A glutamate on a β-strand, its charge set right beside a patch of hydrophobic side chains, is the most distinctive residue of this binding site. The target is a DUF3805 domain-containing protein from Planctomycetota, and the binder is a three-helix miniprotein of 63 residues.

Target sequence: MPATFEALGLKFLYPDNWKIAERASDEGIEGTTFDLPTGGFFSIERARGLASNDELIENIQAAIAKEYGEVEVDPVEMDDALPGEQTVDFRFYYLDLVIVSRLMIARIDDWKFVIQMQAESRDFEANELVMAAILKQIRG

Starting binder: MKSQDSEDDAKKFAESIIKKQKERMKFYEDNPEILEALKSGGKFSPSILYYLYYFVYYVLYRS

Backbone model:
């Protein structure tokens, strides 16, 4: 049966074979991370402040490039997006895997949220509709 | 950059996101059997895939 997440001002159902790996609050950034059974993860982070989506995406791209090398960034069109919502995919290599990280960025109730799923590319494809179902619950 | 506070906020947020990413990437190092299966195009367990499809159906049609 699905499990219920209710925190960070959100309520949604998620697969009960996901494990909550971390609940954290540091320097005004709050979040929860779920481990997927196959090595990927799903995470929610929120912060107050004035960071724009473009500033976040640029800083994330730069940080991935510094750590892992070349990164491809692709905008993703989403159905029923919230006002100001932006979704991007980052693709890069790690240990000969192609890693996909999809970030949905939106401001909800005066918080900037970054909701992320990351996995090896085939693992990501298997879980892509799960992320979409969770995002639909978050958008209401 | 128009505001230093806005750029500082974005940098801190990005650093938190990357820290999480780095911590989770160790899974592949610590589980070489999974790493090799993914590199060779291995498939998920049928029971995992079946449950993911059930979850999506449940969420979309429950509400």
């Amino acid at each position: 049966m699905p499990a219920t997440f209710e925190a960070l001002g959100l309520k949604f159902l998620y697969p009960d074979n996901w494990k909550i790996a971390e609940r954290a609050s540091d320097e005004g950034i709050e979040g929860t991370t779920f481990d997927l059974p196959t090595g990927g993860f799903f995470s929610i982070e929120r912060a107050r402040g004035l960071a724009s989506n473009d500033e976040l995406i640029e800083n994330i791209q730069a940080a991935i490039a510094k750590e892992y090398g070349e990164v491809e960034v692709d905008p993703v069109e989403m159905d029923d997006a919230l006002p100001g919502e932006q979704t991007v995919d980052f693709r890069f290599y790690y240990l000969d895997l192609v890693i996909v990280s999809r970030l949905m960025i939106a401001r909800i109730d005066d918080w900037k949220f970054v909701i992320q799923m990351q996995a090896e590319s085939r693992d990501f494809e298997a879980n892509e509709l799960v992320m979409a179902a969770i995002l639909k619950q978050i958008r209401g | 950059m128009k505001s230093q506070d806005s750029e500082d906020d974005a940098k801190k947020f990005a650093e938190s996101i990357i820290k999480k990413q780095k911590e989770r990437m160790k899974f592949y190092e610590d589980n070489p059997e999974i790493l090799e299966a993914l590199k060779s195009g291995g498939k998920f367990s049928p029971s995992i895939l079946y449950y993911l499809y059930y979850f999506v159906y449940y969420v979309l049609y429950r509400s």

The binder's first helix runs past that glutamate, target Glu45, and over target Leu56, Ile60 and Phe41. Its second helix meets target Leu95 and Leu97, and its third lies against target Leu13 and Val130. All structures here are computed, as are the binding effects inferred from them; nothing is measured. Each mutant is made from, and compared with, the best design so far, called the working design.

## Mutant 1: E7P

Binder Glu7, early in helix 1, hydrogen-bonds to target Asn59 but sits near the like charge of Glu55. Proline here is predicted to be neutral and is not kept. Its ring rests against target Ala51 and Glu55, so relief from repulsion may offset the lost hydrogen bond.

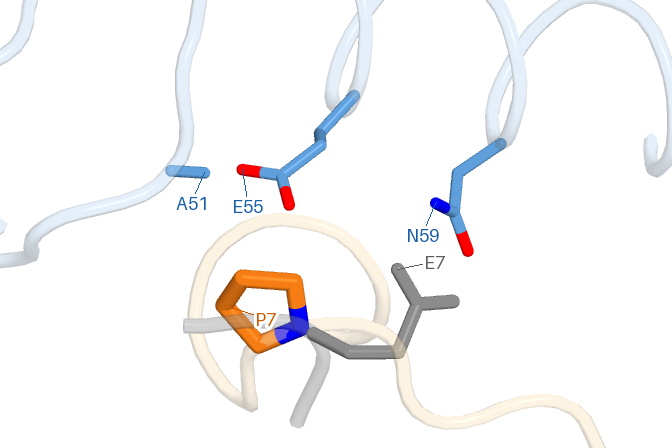
E7P, with the old side chain in gray, the new one in orange, and target Ala51, Glu55 and Asn59 in blue. These views use one predicted model apiece and draw its polar contacts as dashes; the discussion ignores those that don't recur across predictions.

## Mutant 2: L38S

In helix 2, binder Leu38 touches target Leu97 and Glu120. Shrinking it to serine is predicted to be harmless, and the working design stays as it is. Serine retains both neighbors and its backbone hydrogen-bonds to target Arg122, which suggests that hydrophobic bulk is dispensable here.

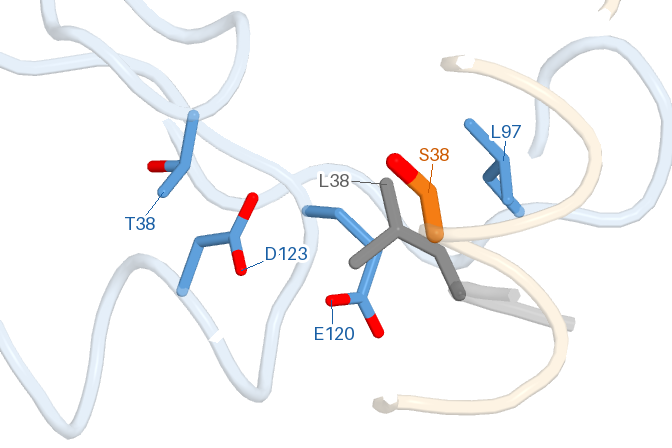
L38S beside target Thr38, Leu97, Glu120 and Asp123.

## Mutant 3: Y58F

This change removes the hydroxyl from binder Tyr58, which lies against target Pro2 and Leu13 from helix 3. The mutant ranks about the same and is set aside. Phenylalanine meets the same residues, so the ring probably provides the contact.

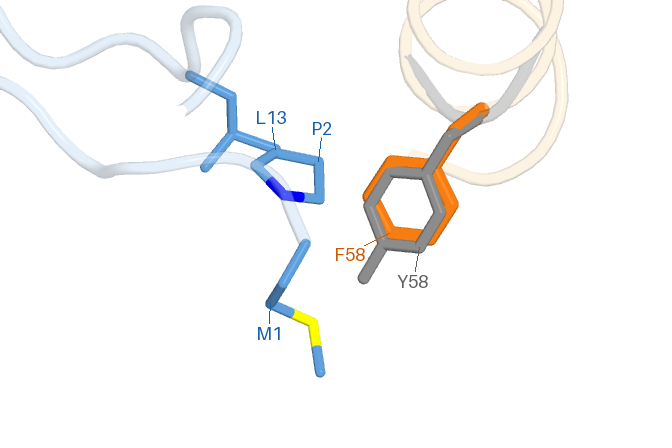
Y58F with target Met1, Pro2 and Leu13.

## Mutant 4: E7P and L38F

Proline again replaces binder Glu7, near target Glu55 and Asn59, while phenylalanine replaces binder Leu38, beside target Leu97 and Glu120. The pair is expected to leave affinity unchanged, and neither is kept. The proline sits as before, and the phenylalanine exchanges target Leu97 for Asp123 and makes a backbone hydrogen bond to Arg122, apparently an even trade.

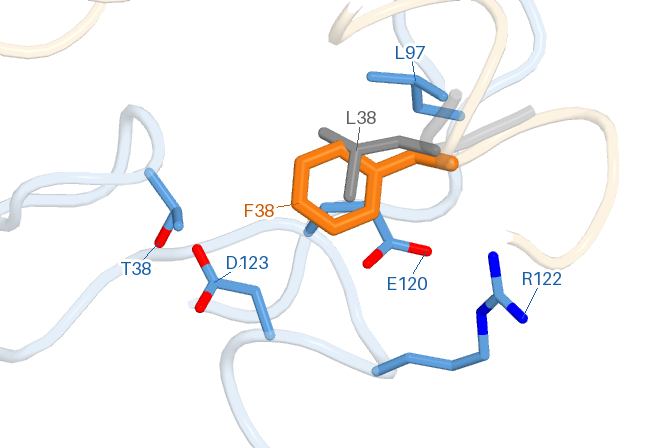
L38F among target Thr38, Leu97, Glu120, Arg122 and Asp123.

## Mutant 5: S16Y and R24Q

On helix 1, binder Ser16 touches target Ile29 and hydrogen-bonds to Glu45. Binder Arg24 lies over target Phe41 and forms a salt bridge with Asp35. Replacing both is predicted to be neutral, so the originals remain.

The tyrosine hydrogen-bonds to target Arg23 and Thr33, and the glutamine to target Gln118. These new polar contacts may compensate for those given up.

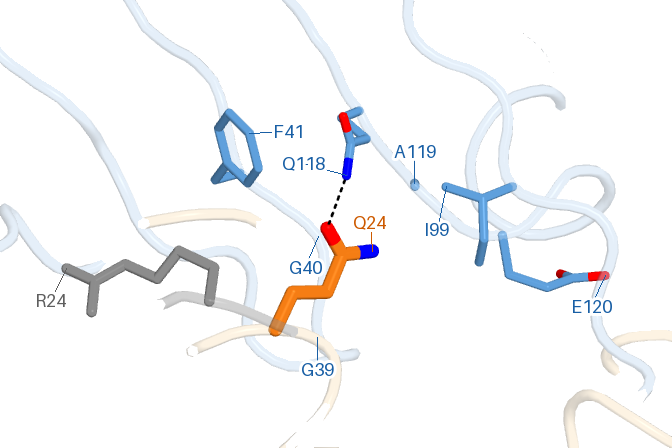
R24Q near target Gly39, Gly40, Phe41 and Gln118.

## Mutant 6: G42E, F44L, P46V and L52N

In the binder's loop, Gly42 has no lasting contact, while Phe44 touches target Thr38, Asp123 and Ala126. In binder helix 3, Pro46 also lacks a steady partner, and Leu52 rests on target Val130. Together the four changes are predicted to be beneficial, and this mutant becomes the working design.

Binder Asn52 still touches target Val130 and adds hydrogen bonds to Asn127 and the backbone of Ala126. Binder Leu44 keeps target Thr38 and Asp123, binder Glu42 only grazes target Arg122, and the new valine remains without a partner. An amide that satisfies polar groups on the target helix is a plausible source of the gain, but no mutant isolates it.

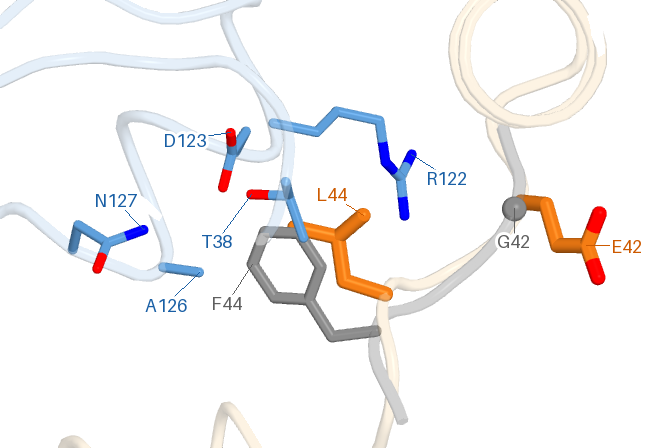
F44L and G42E with target Thr38, Arg122, Asp123, Ala126 and Asn127.

## Mutant 7: I17V

Binder Ile17, midway along helix 1, sits against target Ile60 and Val114. Valine ranks no better or worse and is not adopted. The shorter side chain reaches only target Ile60, implying that the contact with Val114 contributes little.

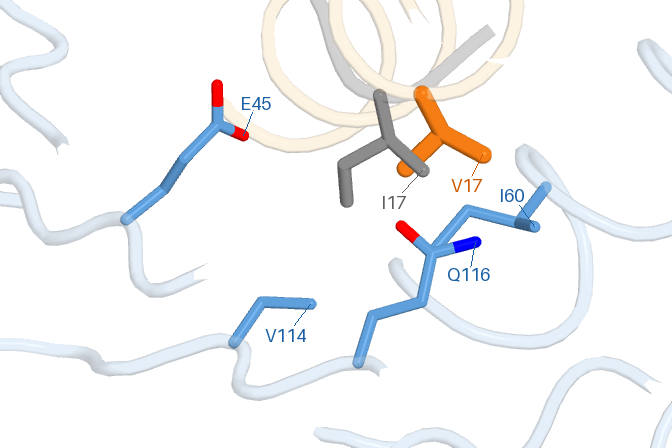
I17V facing target Glu45, Ile60, Val114 and Gln116.

## Mutant 8: L38F

Phenylalanine now replaces binder Leu38, the neighbor of target Leu97 and Glu120, with no accompanying change. It is predicted to be harmless, and leucine stays. The ring touches target Glu120 and Asp123. Since serine is also tolerated, this position seems fairly indifferent to size.

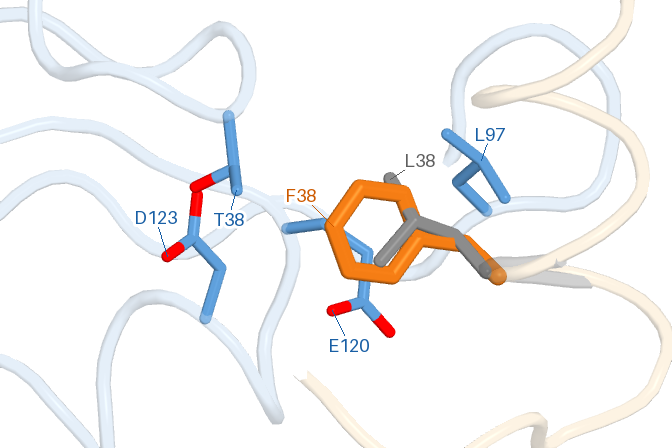
L38F next to target Thr38, Leu97, Glu120 and Asp123.

## Mutant 9: Y28L and K43L

Late in helix 1, binder Tyr28 contacts target Gly39, Tyr94 and Leu97 and hydrogen-bonds to the backbone of Glu120. Binder Lys43, in the loop, has no regular partner. The double mutant ranks better, and both leucines are carried forward.

Binder Leu28 merely brushes target Leu95 and Leu97, while binder Leu43 settles against target Thr38. That nonpolar contact may help, but so much is lost with the tyrosine that contacts do not readily explain the result. Neither change can be credited alone.

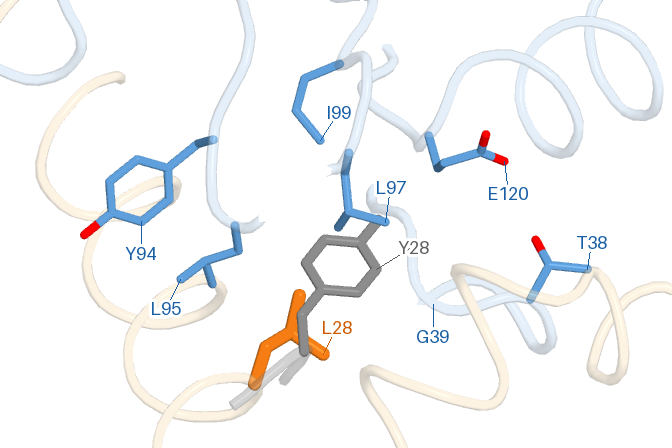
Y28L amid target Gly39, Tyr94, Leu95, Leu97 and Glu120.

## Mutant 10: L44P

In the working design, the binder's loop residue Leu44 now leans on target Ala126. Proline in its place is expected to enhance affinity and joins the working design. It touches target Asp123 instead, and binder Lys39 gains a contact with target Leu97. The contacts shift rather than clearly improve, so the benefit may come from proline restricting the backbone and holding the loop in a suitable shape.

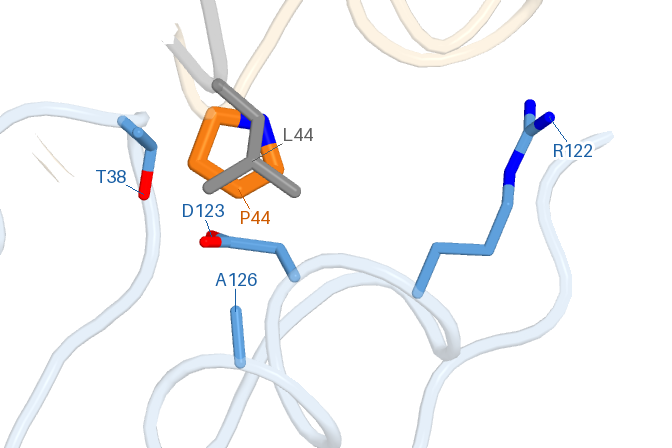
L44P alongside target Thr38, Arg122, Asp123 and Ala126.

## Mutant 11: R24V and L60Y

Binder Arg24 pairs with target Asp35 and covers Phe41, and binder Leu60, late in helix 3, touches target Lys136. The two changes are predicted to be neutral together and are dropped. Valine keeps the contact with target Phe41, while tyrosine spans target Ala133 and Lys136. As with R24Q, the salt bridge appears expendable, although a second change could mask a cost in either case.

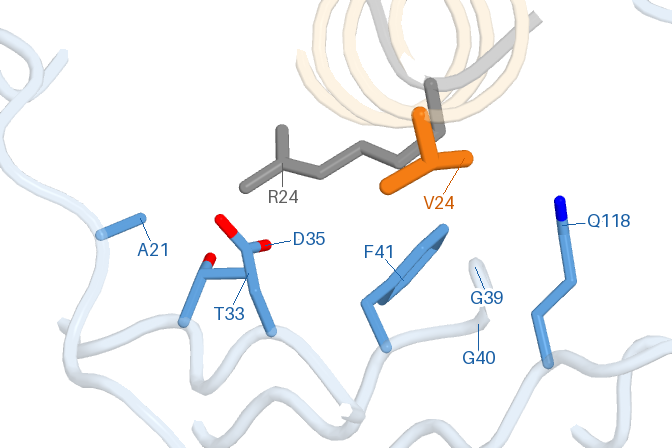
R24V with target Thr33, Asp35, Phe41 and Gln118.

## Mutant 12: F13Y and L38F

Binder Phe13, in helix 1, nestles among target Ile29, Glu45, Ala47, Leu56 and Val114. Binder Leu38 touches target Leu97 and Glu120, with its backbone bonded to Arg122. This combination is predicted to be deleterious and is discarded.

The tyrosine hydrogen-bonds to target Glu45 but leaves Ala47, and binder Ser16 loses its own bond to that glutamate. Binder Phe38 contacts target Thr38, Leu97, Glu120 and Asp123. Because L38F alone is neutral in an earlier working design, F13Y is the likelier cause. Its hydroxyl may fit poorly in a largely nonpolar pocket and compete with the serine.

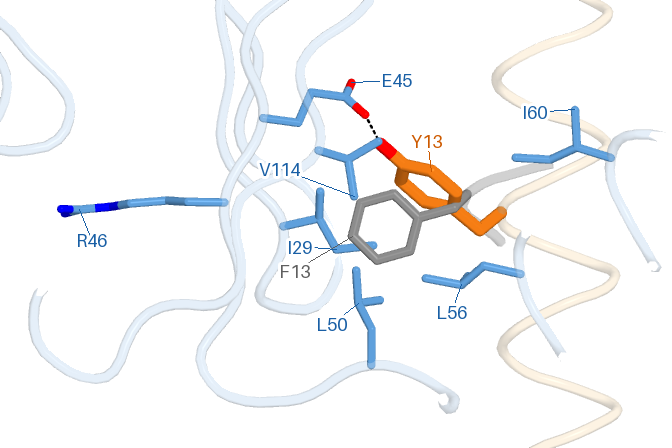
F13Y surrounded by target Ile29, Glu45, Leu56, Ile60 and Val114.

## Mutant 13: E7P and M25F

Binder Glu7 lies by target Glu55 and Asn59. Farther along helix 1, binder Met25 fits among target Tyr68, Phe92, Tyr94 and Ile99. With both replaced, the mutant ranks level with the working design, which stands. Proline makes no persistent contact this time. Phenylalanine keeps the methionine's neighbors and adds target Leu95, suggesting that this aromatic cluster accepts either hydrophobic side chain.

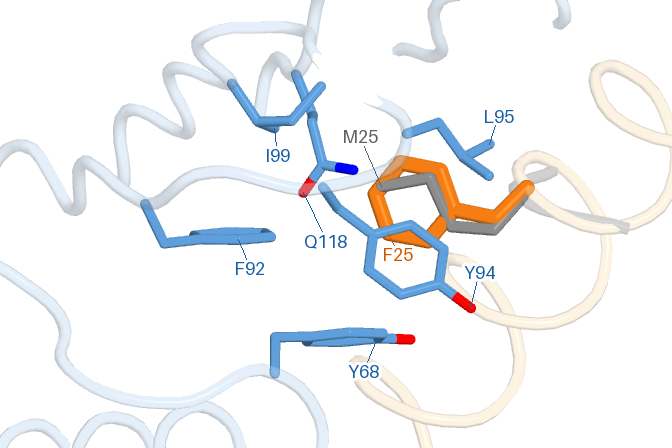
M25F among target Tyr68, Phe92, Tyr94, Leu95 and Ile99.

## Mutant 14: A10P and K19E

Binder Ala10 is tucked against target Glu55, Leu56 and Asn59, whereas binder Lys19, on the same helix, has no stable contact. The pair of changes is predicted to be harmful and is not retained.

Proline keeps the alanine's neighbors and adds target Ala51, and the glutamate finds no partner. Lacking an amide hydrogen, proline may disturb helix 1 more here than at position 7, nearer its start. The charge reversal could also be unfavorable near an acidic target, and the two effects cannot be separated.

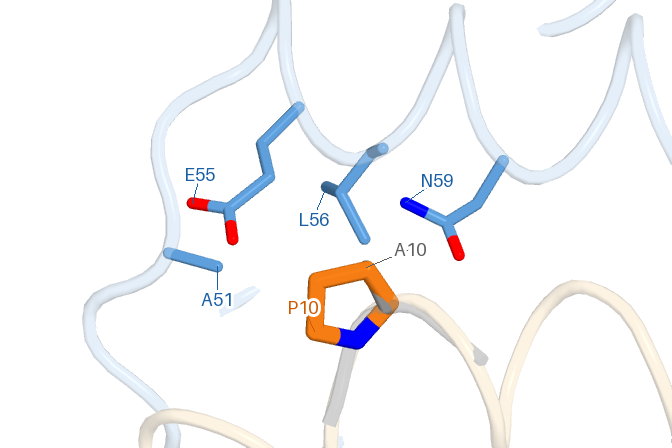
A10P against target Ala51, Glu55, Leu56 and Asn59.

## Mutant 15: D9L, A10T, I17Q and K22W

All four changes fall in helix 1. Binder Asp9 hydrogen-bonds to the backbone of target Leu50, and binder Ala10 touches target Glu55, Leu56 and Asn59. Binder Ile17 meets target Ile60 and Gln116, and binder Lys22 forms a salt bridge with target Glu67. The mutant ranks worse, so none goes forward.

The leucine lies against target Ile29, Gly49 and Leu50 without the aspartate's bond, and the threonine bonds to the backbone of target Ala51. The tryptophan gives up the salt bridge, making only a backbone hydrogen bond to target Tyr68. The glutamine bonds to target Glu45 and Gln116, while binder Ser16 again loses its hold on the glutamate. Burying polar groups may cost more than their new bonds repay, though any of the four changes could be responsible.

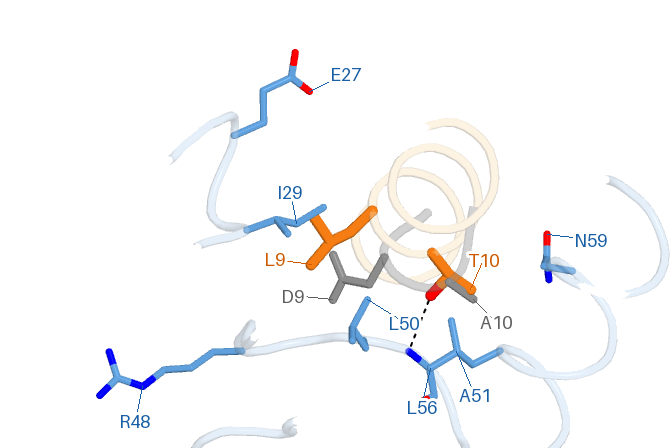
A10T and D9L near target Ile29, Leu50, Ala51, Leu56 and Asn59.

## Mutant 16: M25F

Here the only change is at binder Met25, within the cluster of target Tyr68, Phe92, Tyr94 and Ile99. Phenylalanine is predicted to be neutral, and methionine remains. The ring again extends to target Leu95, so the pocket appears to have room for it without rewarding the extra bulk.

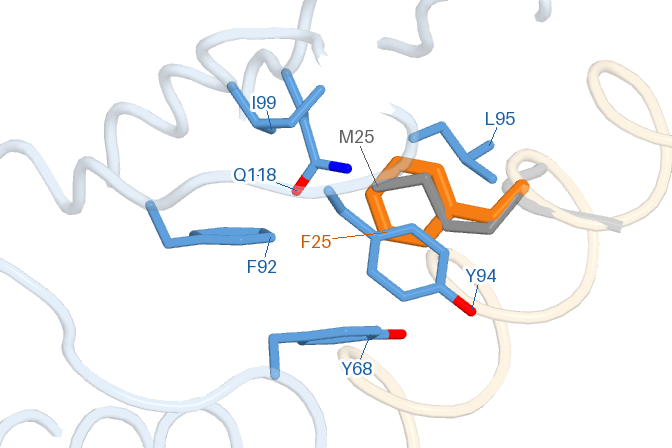
M25F with target Tyr68, Phe92, Tyr94, Leu95, Ile99 and Gln118.

## What the predictions favor

The best design carries G42E, P46V and L52N from mutant 6, Y28L and K43L from mutant 9, and proline at position 44, reached through F44L and then L44P. It ranks far better than the start, and its interface is predicted with confidence.

Final binder: MKSQDSEDDAKKFAESIIKKQKERMKFLEDNPEILEALKSGELPSVSILYYNYYFVYYVLYRS

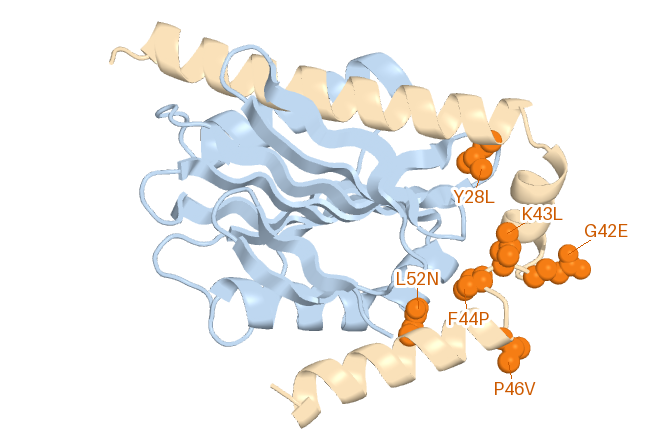
The final complex, with the target in pale blue, the binder in pale orange, and side chains that differ from the start as orange spheres.

The predictions favor a hydrophobic stripe along binder helix 1: a small alanine at 10, phenylalanine at 13 in the pocket beside target Glu45, isoleucine or valine at 17 against target Ile60, and methionine or phenylalanine at 25 in the aromatic cluster. Polar contacts flank the stripe, with binder Ser16 and Lys20 engaging target Glu45, binder Gln21 reaching target Gln118, and binder Lys22 pairing with target Glu67. On helix 3, binder Phe55, Val56 and Val59 cover the surface around target Leu13 and Val130. Several of these residues are never varied, so their roles rest on the modelled structure alone.

The predicted gains come from the end of helix 1, the loop and helix 3. Proline at binder position 44 has the most direct support. Leucines at 28 and 43 are favored as a pair, and a hydrogen-bonding asparagine at 52 as part of a group with Glu42 and Val46. Binder positions 7, 24, 38, 58 and 60 appear to tolerate the alternatives tried, without benefit.

The predictions argue against tyrosine at binder position 13 and, less certainly, against replacing the alanine at 10 or putting a polar side chain at 17. Each of these cautions comes from mutants with more than one change.